The target is the bacterial thiamine biosynthesis protein ThiS: MEIRINGREERRKACSIAELVAGRGLTAGSLIVEHNGRIIKQDDWGEVMLGQGDVLEMLNFVGGG

We start from this nanobody: QVQLVETGGGLVQAGGSLRLSCAASGRTSSIYVMAWFRQAPGTEREFVALIKDDGITYYADSVKGRFVISRDNDKNMAYLQMNSLKSEDTAIYYCGALERRYLGGGGFEDTGAYWGQGTQVTVSS

Predicted starting complex, target first:
Amino acid sequence: MEIRINGREERRKACSIAELVAGRGLTAGSLIVEHNGRIIKQDDWGEVMLGQGDVLEMLNFVGGG
Amino acid sequence: QVQLVETGGGLVQAGGSLRLSCAASGRTSSIYVMAWFRQAPGTEREFVALIKDDGITYYADSVKGRFVISRDNDKNMAYLQMNSLKSEDTAIYYCGALERRYLGGGGFEDTGAYWGQGTQVTVSS
């Protein structure tokens, strides 16, 4: 399937938001995930499956100056 | 580099209100999102509210309807109006900011995340 993450298209196997976050090694406490214009809270990431044409923004507050 | 400074914390009784301010300075022109997180002792930092540079806001369920985030893009300020405060709102509140650079073709990359030092909010019963 093709999905858009942070403005860039990616071809991926079907997965949940939780699987995507885990595969990227991101820290959940400082990560905000927006799926198709809605924030999905951490407790729900495992229940939301990504589909064809989905749009994600991952707002990662890790690091900084 | 971006520096963030939080102000407005303090001691307040349950049911009361406080207004937090976050001032961003330095290279602020690429700040896309300003946000508030909080951390109580023995817990992980948790999301409270965010505001994008176009005015779109999101809130954690635990504060929705009680807290209002706002932003002055010209001054690079973010504000958190906290109403109907509860003892479980007691925490250190941190301002966060995301820096973003837009690429050609509609893509973008996050180029940095910044945090303030935190301001203590204590809600007594």

Residues are numbered sequentially along each chain, without an antibody scheme. Every structure and every change in binding here is computed, not measured.

The nanobody sits across the target's strands and the loop at its C terminus. Its Ala35, Phe37, Leu98, Ala113 and Trp115 gather around the target's Phe61, while its Phe47 and Leu50 rest on target Ile32. Beside this hydrophobic patch, the binder's Lys52 forms salt bridges with target Glu34 and Glu57, and its Arg100 also pairs with Glu57. Each round mutates the best design so far, which we call the reference.

## Round 1: positions 58 and 113

The pair p.Tyr58His + p.Ala113Ser is predicted to improve binding and becomes the reference. In CDR2, histidine keeps tyrosine's hydrogen bond to target Glu34 and its contact with Ile39, but gives up a bond to the Gly37 backbone. In CDR3, serine stays against target Phe61 and adds a hydrogen bond to the Val62 backbone, which the binder's Trp115 now also reaches. That anchoring may explain the gain, though we cannot separate the two mutations.

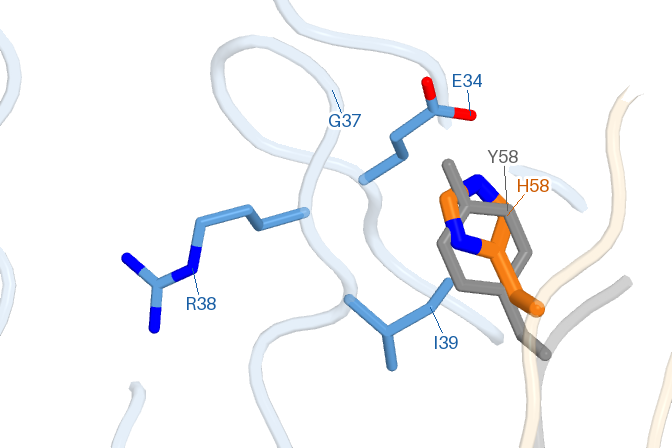
Here p.Tyr58His is shown near target Glu34, Gly37 and Ile39, with the old side chain gray, the new one orange and target residues blue. In every panel, a dashed line is a polar contact in that particular model; only those that persist from model to model count as bonds in the text.

## Round 2: positions 58 and 103

With p.His58Glu + p.Leu103Trp, we get a predicted loss. Glutamate still touches target Ile39 but loses the hydrogen bond to Glu34, plausibly because two negative charges repel. In CDR3, tryptophan fails to keep leucine's contact with target Arg8, so either mutation could be responsible.

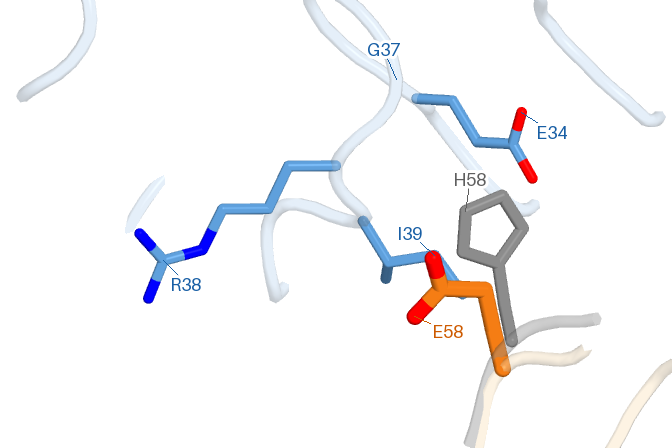
The mutation p.His58Glu appears beside target Glu34 and Ile39.

## Round 3: positions 58, 100, 102 and 113

The set p.His58Tyr + p.Arg100Lys + p.Tyr102Pro + p.Ser113Ala is predicted to be damaging. The restored tyrosine misses target Glu34 this time, and alanine trades the bond to target Val62 for a backbone bond to Gly65. Lysine, although positive, does not keep arginine's salt bridge to target Glu57. Position 102 has no lasting contact before or after.

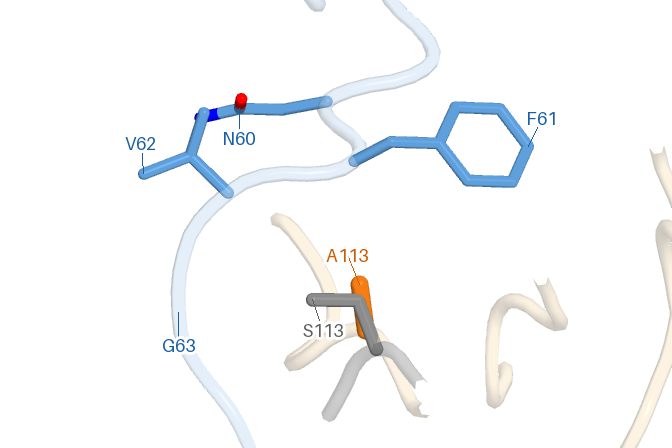
We see p.Ser113Ala near target Phe61 and Val62.

## Round 4: positions 33 and 113

Next, p.Val33Gly + p.Ser113Ile is predicted to impair binding severely. The complex cannot be modelled reliably, so we have no new contacts to read. Glycine removes a CDR1 side chain that grazed target Leu59 and Phe61, and isoleucine lacks serine's hydroxyl, but any explanation is a guess.

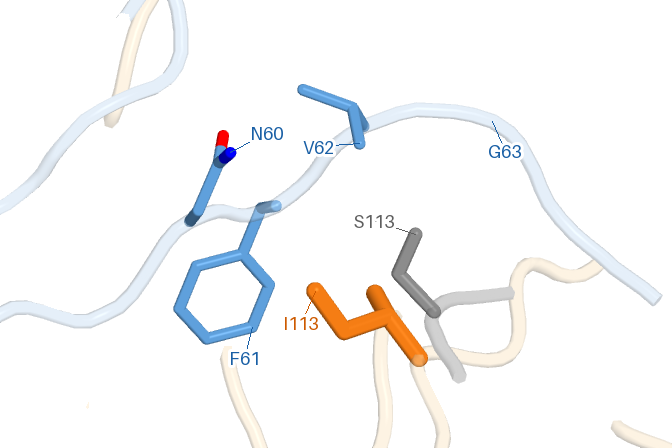
This view places p.Ser113Ile by target Phe61 and Val62.

## Round 5: positions 98 and 113

For p.Leu98Ala + p.Ser113Val, the predicted loss is large. In CDR3, leucine spans target Leu59 and Phe61, whereas alanine reaches only Phe61. Valine loses serine's bond to the target's Val62 backbone, and the binder's Trp115 loses its own. Thinner packing and weaker anchoring probably both matter.

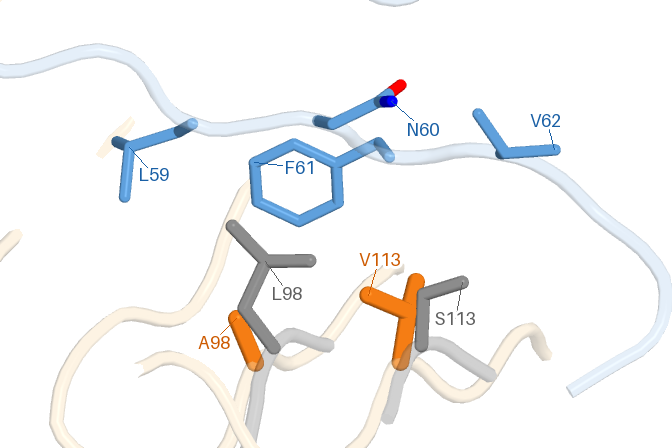
Both p.Ser113Val and p.Leu98Ala are drawn with target Leu59, Phe61 and Val62.

## Round 6: positions 98 and 106

The combination p.Leu98Ile + p.Gly106Pro is predicted to be tolerated, leaving the reference in place. Isoleucine preserves the contacts with target Leu59 and Phe61 and adds Asn60, suggesting that similar hydrophobic bulk serves here. Proline loses glycine's faint touch on target Gly7, and the binder's Phe108 lets go of target Asn6, with no evident net cost.

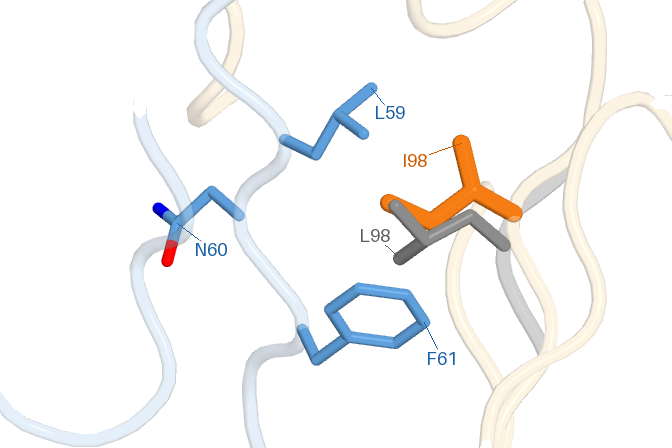
Target Leu59, Asn60 and Phe61 accompany p.Leu98Ile.

## Round 7: positions 100 and 113

Making p.Arg100Leu + p.Ser113Asp is predicted to impair binding. Aspartate still touches target Phe61 and bonds to the Val62 backbone, but leucine cannot form the salt bridge with target Glu57. The missing charge pair is a likely cause, although an acid beside a hydrophobic ring may also cost something.

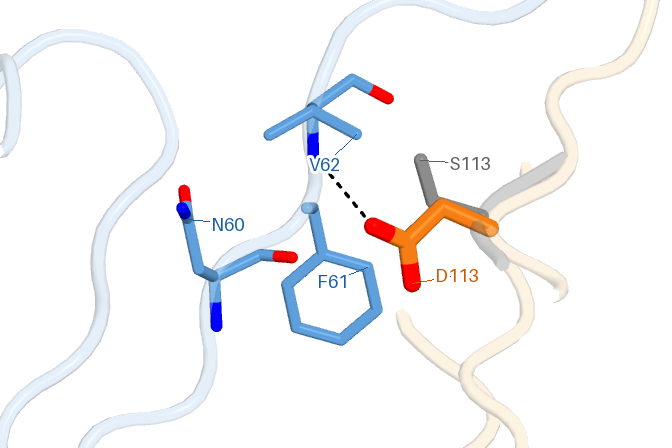
The close-up shows p.Ser113Asp with target Phe61 and Val62.

## Round 8: positions 58 and 102

For p.His58Arg + p.Tyr102Pro, predicted binding is essentially unchanged, and the reference stands. Arginine forms a salt bridge with target Glu34, bonds to the Gly37 backbone and keeps Ile39, while position 102 remains out of contact. Meanwhile, the binder's Leu103 and Phe108 lose packing against the target, perhaps cancelling the benefit.

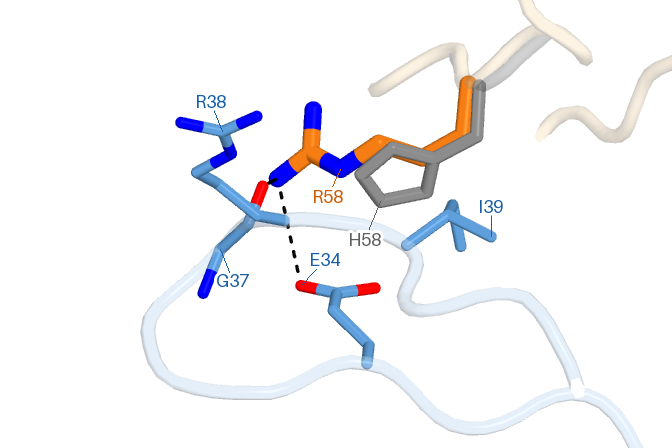
Here p.Arg58's mutation, p.His58Arg, is drawn near target Glu34, Gly37 and Ile39.

## Round 9: positions 50 and 100

A predicted loss follows p.Leu50Met + p.Arg100Gly. In CDR2, methionine lies more firmly against target Leu59 than leucine did, but glycine abandons the salt bridge to target Glu57. Each replacement of Arg100 has now lost that bridge and fared worse, though always in company with other mutations.

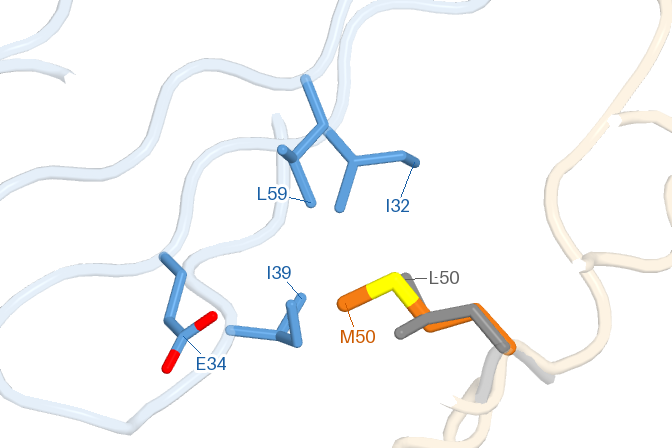
We see p.Leu50Met near target Ile32 and Leu59.

## Round 10: positions 54, 105, 108 and 110

The set p.Asp54Ser + p.Gly105Arg + p.Phe108Leu + p.Asp110Leu is predicted to be advantageous, and all four enter the reference. In CDR3, Leu110 settles against target Leu59, which aspartate only skimmed, and Arg105 bonds through its backbone to target Arg4. Leu108 holds target Asn6 but loses Glu57, while position 54 in CDR2 stays out of contact. Swapping a charge for a hydrophobic partner of Leu59 is an appealing explanation, but it is not isolated.

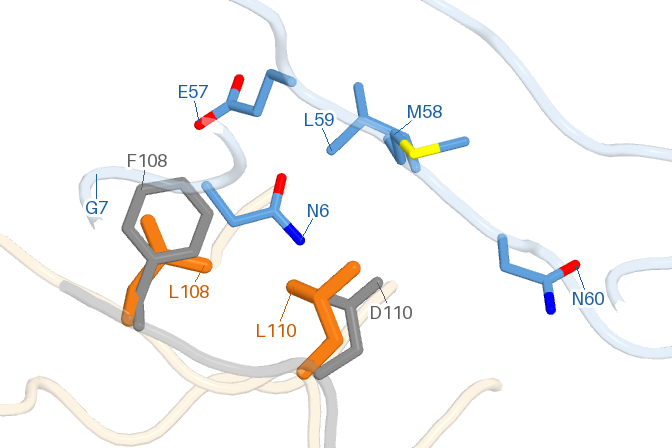
The mutations p.Phe108Leu and p.Asp110Leu appear with target Asn6, Glu57 and Leu59.

## Round 11: positions 97, 98, 106 and 108

Together, p.Ala97Met + p.Leu98Thr + p.Gly106His + p.Leu108Thr are predicted to be very damaging. Thr98 keeps target Phe61 but loses Leu59 and Asn60, and Thr108 loses the backbone bond to target Asn6. Met97 and His106 only brush the target. Shrinking two leucines to polar threonines probably leaves the surface poorly covered.

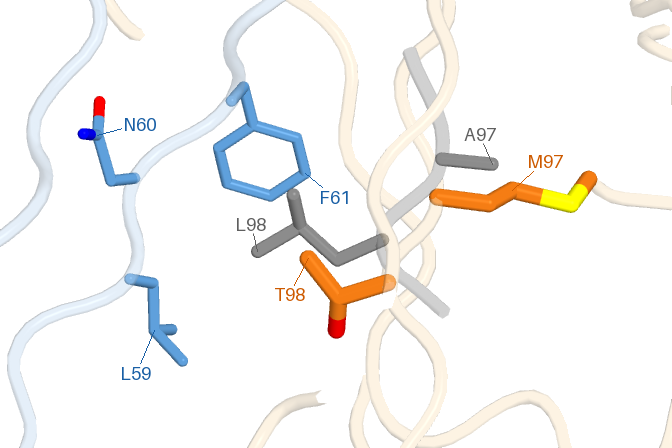
Target Leu59, Asn60 and Phe61 are shown with p.Leu98Thr and p.Ala97Met.

## Round 12: positions 96 and 113

Introducing p.Gly96Pro + p.Ser113Pro brings a large predicted loss. Pro96, at the base of CDR3, meets target Phe61, and Pro113 lies along target Phe61 through Gly64. Despite this wider contact, the serine's hydrogen bond is gone, as is the bond from binder His58 to target Glu34. The rigid prolines may also strain the loop.

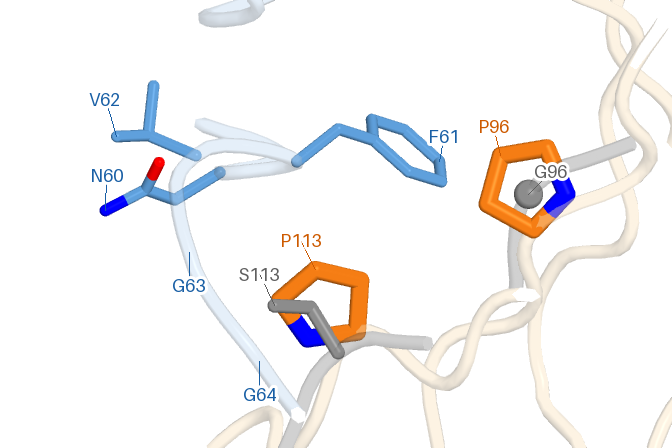
This view shows p.Ser113Pro and p.Gly96Pro with target Phe61 through Gly64.

## Round 13: positions 98, 103, 110 and 113

The set p.Leu98Arg + p.Leu103Gln + p.Leu110Val + p.Ser113Tyr is predicted to impair binding greatly, and no dependable model of the complex emerges. All four original residues touched the target. A charge facing target Leu59 and Phe61, or a bulky ring in serine's place, could be disruptive, but we cannot tell which matters.

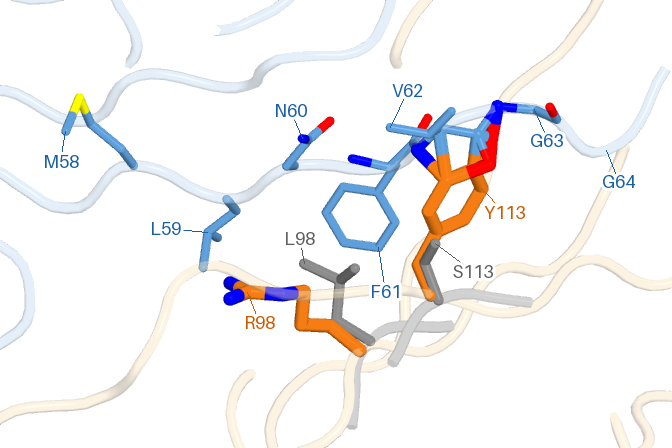
Both p.Ser113Tyr and p.Leu98Arg are drawn near target Leu59, Phe61 and Val62.

## Round 14: positions 107 and 108

With p.Gly107Ala + p.Leu108Phe, the predicted gain is large, and we have a new reference. Alanine rests against target Arg8, which glycine scarcely reached, and may steady CDR3. The restored phenylalanine keeps the backbone bond to target Asn6 and regains contact with Glu57. This suggests that round 10 gained despite its leucine at 108, though the alanine could also account for the improvement here.

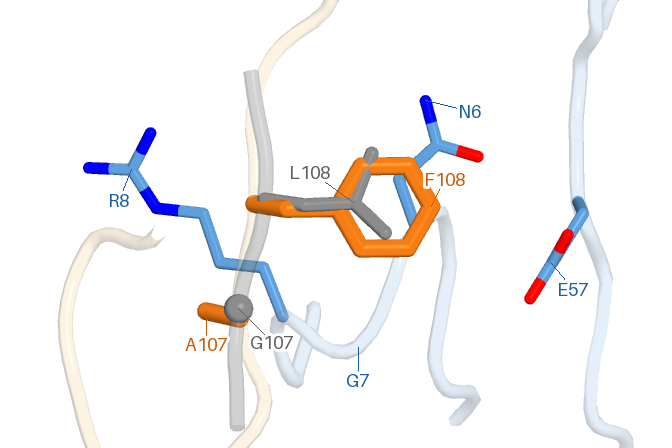
We see p.Leu108Phe and p.Gly107Ala with target Asn6, Arg8 and Glu57.

## Round 15: positions 106 and 110

The pair p.Gly106Glu + p.Leu110Phe is predicted to be damaging. Glutamate gains a salt bridge with target Arg4, and phenylalanine keeps the contact with target Leu59, so the local contacts do not explain the result. Elsewhere, binder Val33 loses target Leu59 and binder His58 loses its bond to target Glu34, hinting at a shifted fit.

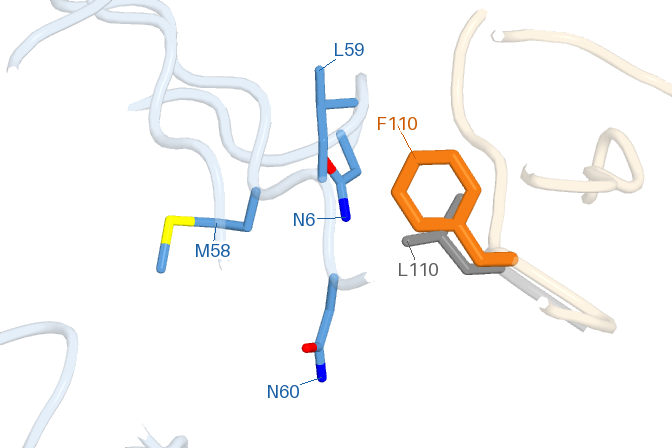
The close-up shows p.Leu110Phe near target Leu59 and Asn60.

## Round 16: positions 50, 97, 110 and 113

For p.Leu50Trp + p.Ala97Trp + p.Leu110Ile + p.Ser113Glu, we get a large predicted loss. Trp50 spreads over target Ile32, Ile39, Leu59 and Phe61, while Trp97 finds no lasting partner. Ile110 keeps target Leu59, and Glu113 bonds to the target's Val62 and Gly63 backbone. Yet binder Val33 loses target Leu59 and Phe61, so the added bulk may displace existing packing.

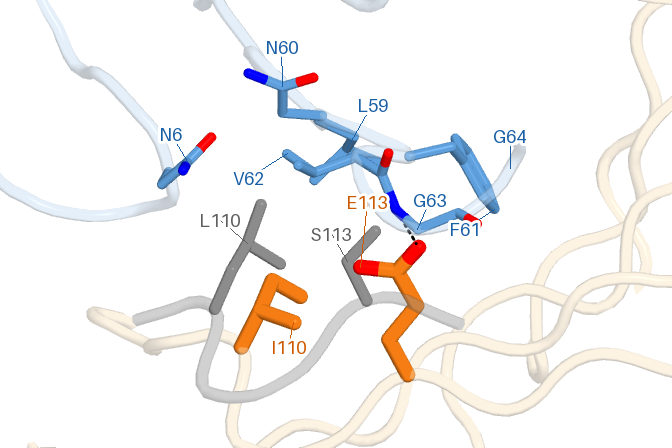
Here p.Ser113Glu and p.Leu110Ile appear with target Leu59, Phe61, Val62 and Gly63.

## What ThiS asks of a binder

The best design is the round 14 reference, carrying p.Asp54Ser + p.Tyr58His + p.Gly105Arg + p.Gly107Ala + p.Asp110Leu + p.Ala113Ser. Its interface is modelled with confidence, and it is predicted to bind far better than the start.

Its sequence is: QVQLVETGGGLVQAGGSLRLSCAASGRTSSIYVMAWFRQAPGTEREFVALIKDSGITHYADSVKGRFVISRDNDKNMAYLQMNSLKSEDTAIYYCGALERRYLGRGAFELTGSYWGQGTQVTVSS

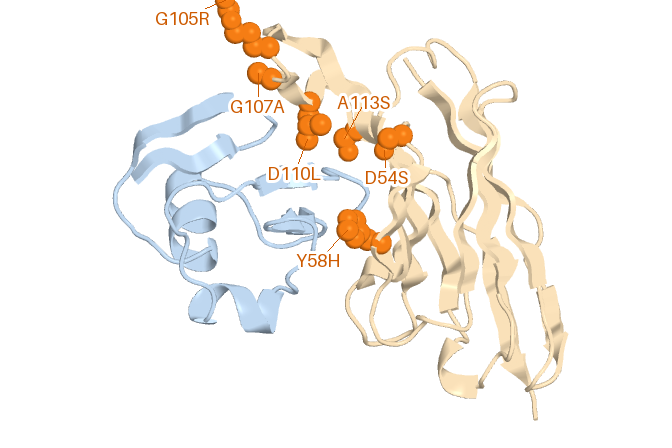
The whole final complex shows the target in pale blue, the binder in pale orange and the side chains that differ from the start as orange spheres.

The predictions favor hydrophobic cover for the target's Ile32, Leu59 and Phe61, supplied by the binder's Val33, Ala35, Phe37, Phe47, Leu110, Trp115 and a leucine or isoleucine at 98. They favor a small hydrogen-bonding serine at 113, which joins Trp115 in holding the target's C-terminal backbone, and Ala107 with aromatic Phe108 against target Asn6, Arg8 and Glu57.

Target Glu34 and Glu57 suit positive or hydrogen-bonding partners: the binder's Lys52, Tyr32 and histidine or arginine at 58. Arg100 also seems worth keeping, although its salt bridge is not among the final model's contacts.

With the caution that these mutations all came in groups, the predictions argue against an acid at 58, a small or polar residue at 98, bulk or proline at 113, and large side chains that add contacts while dislodging their neighbors.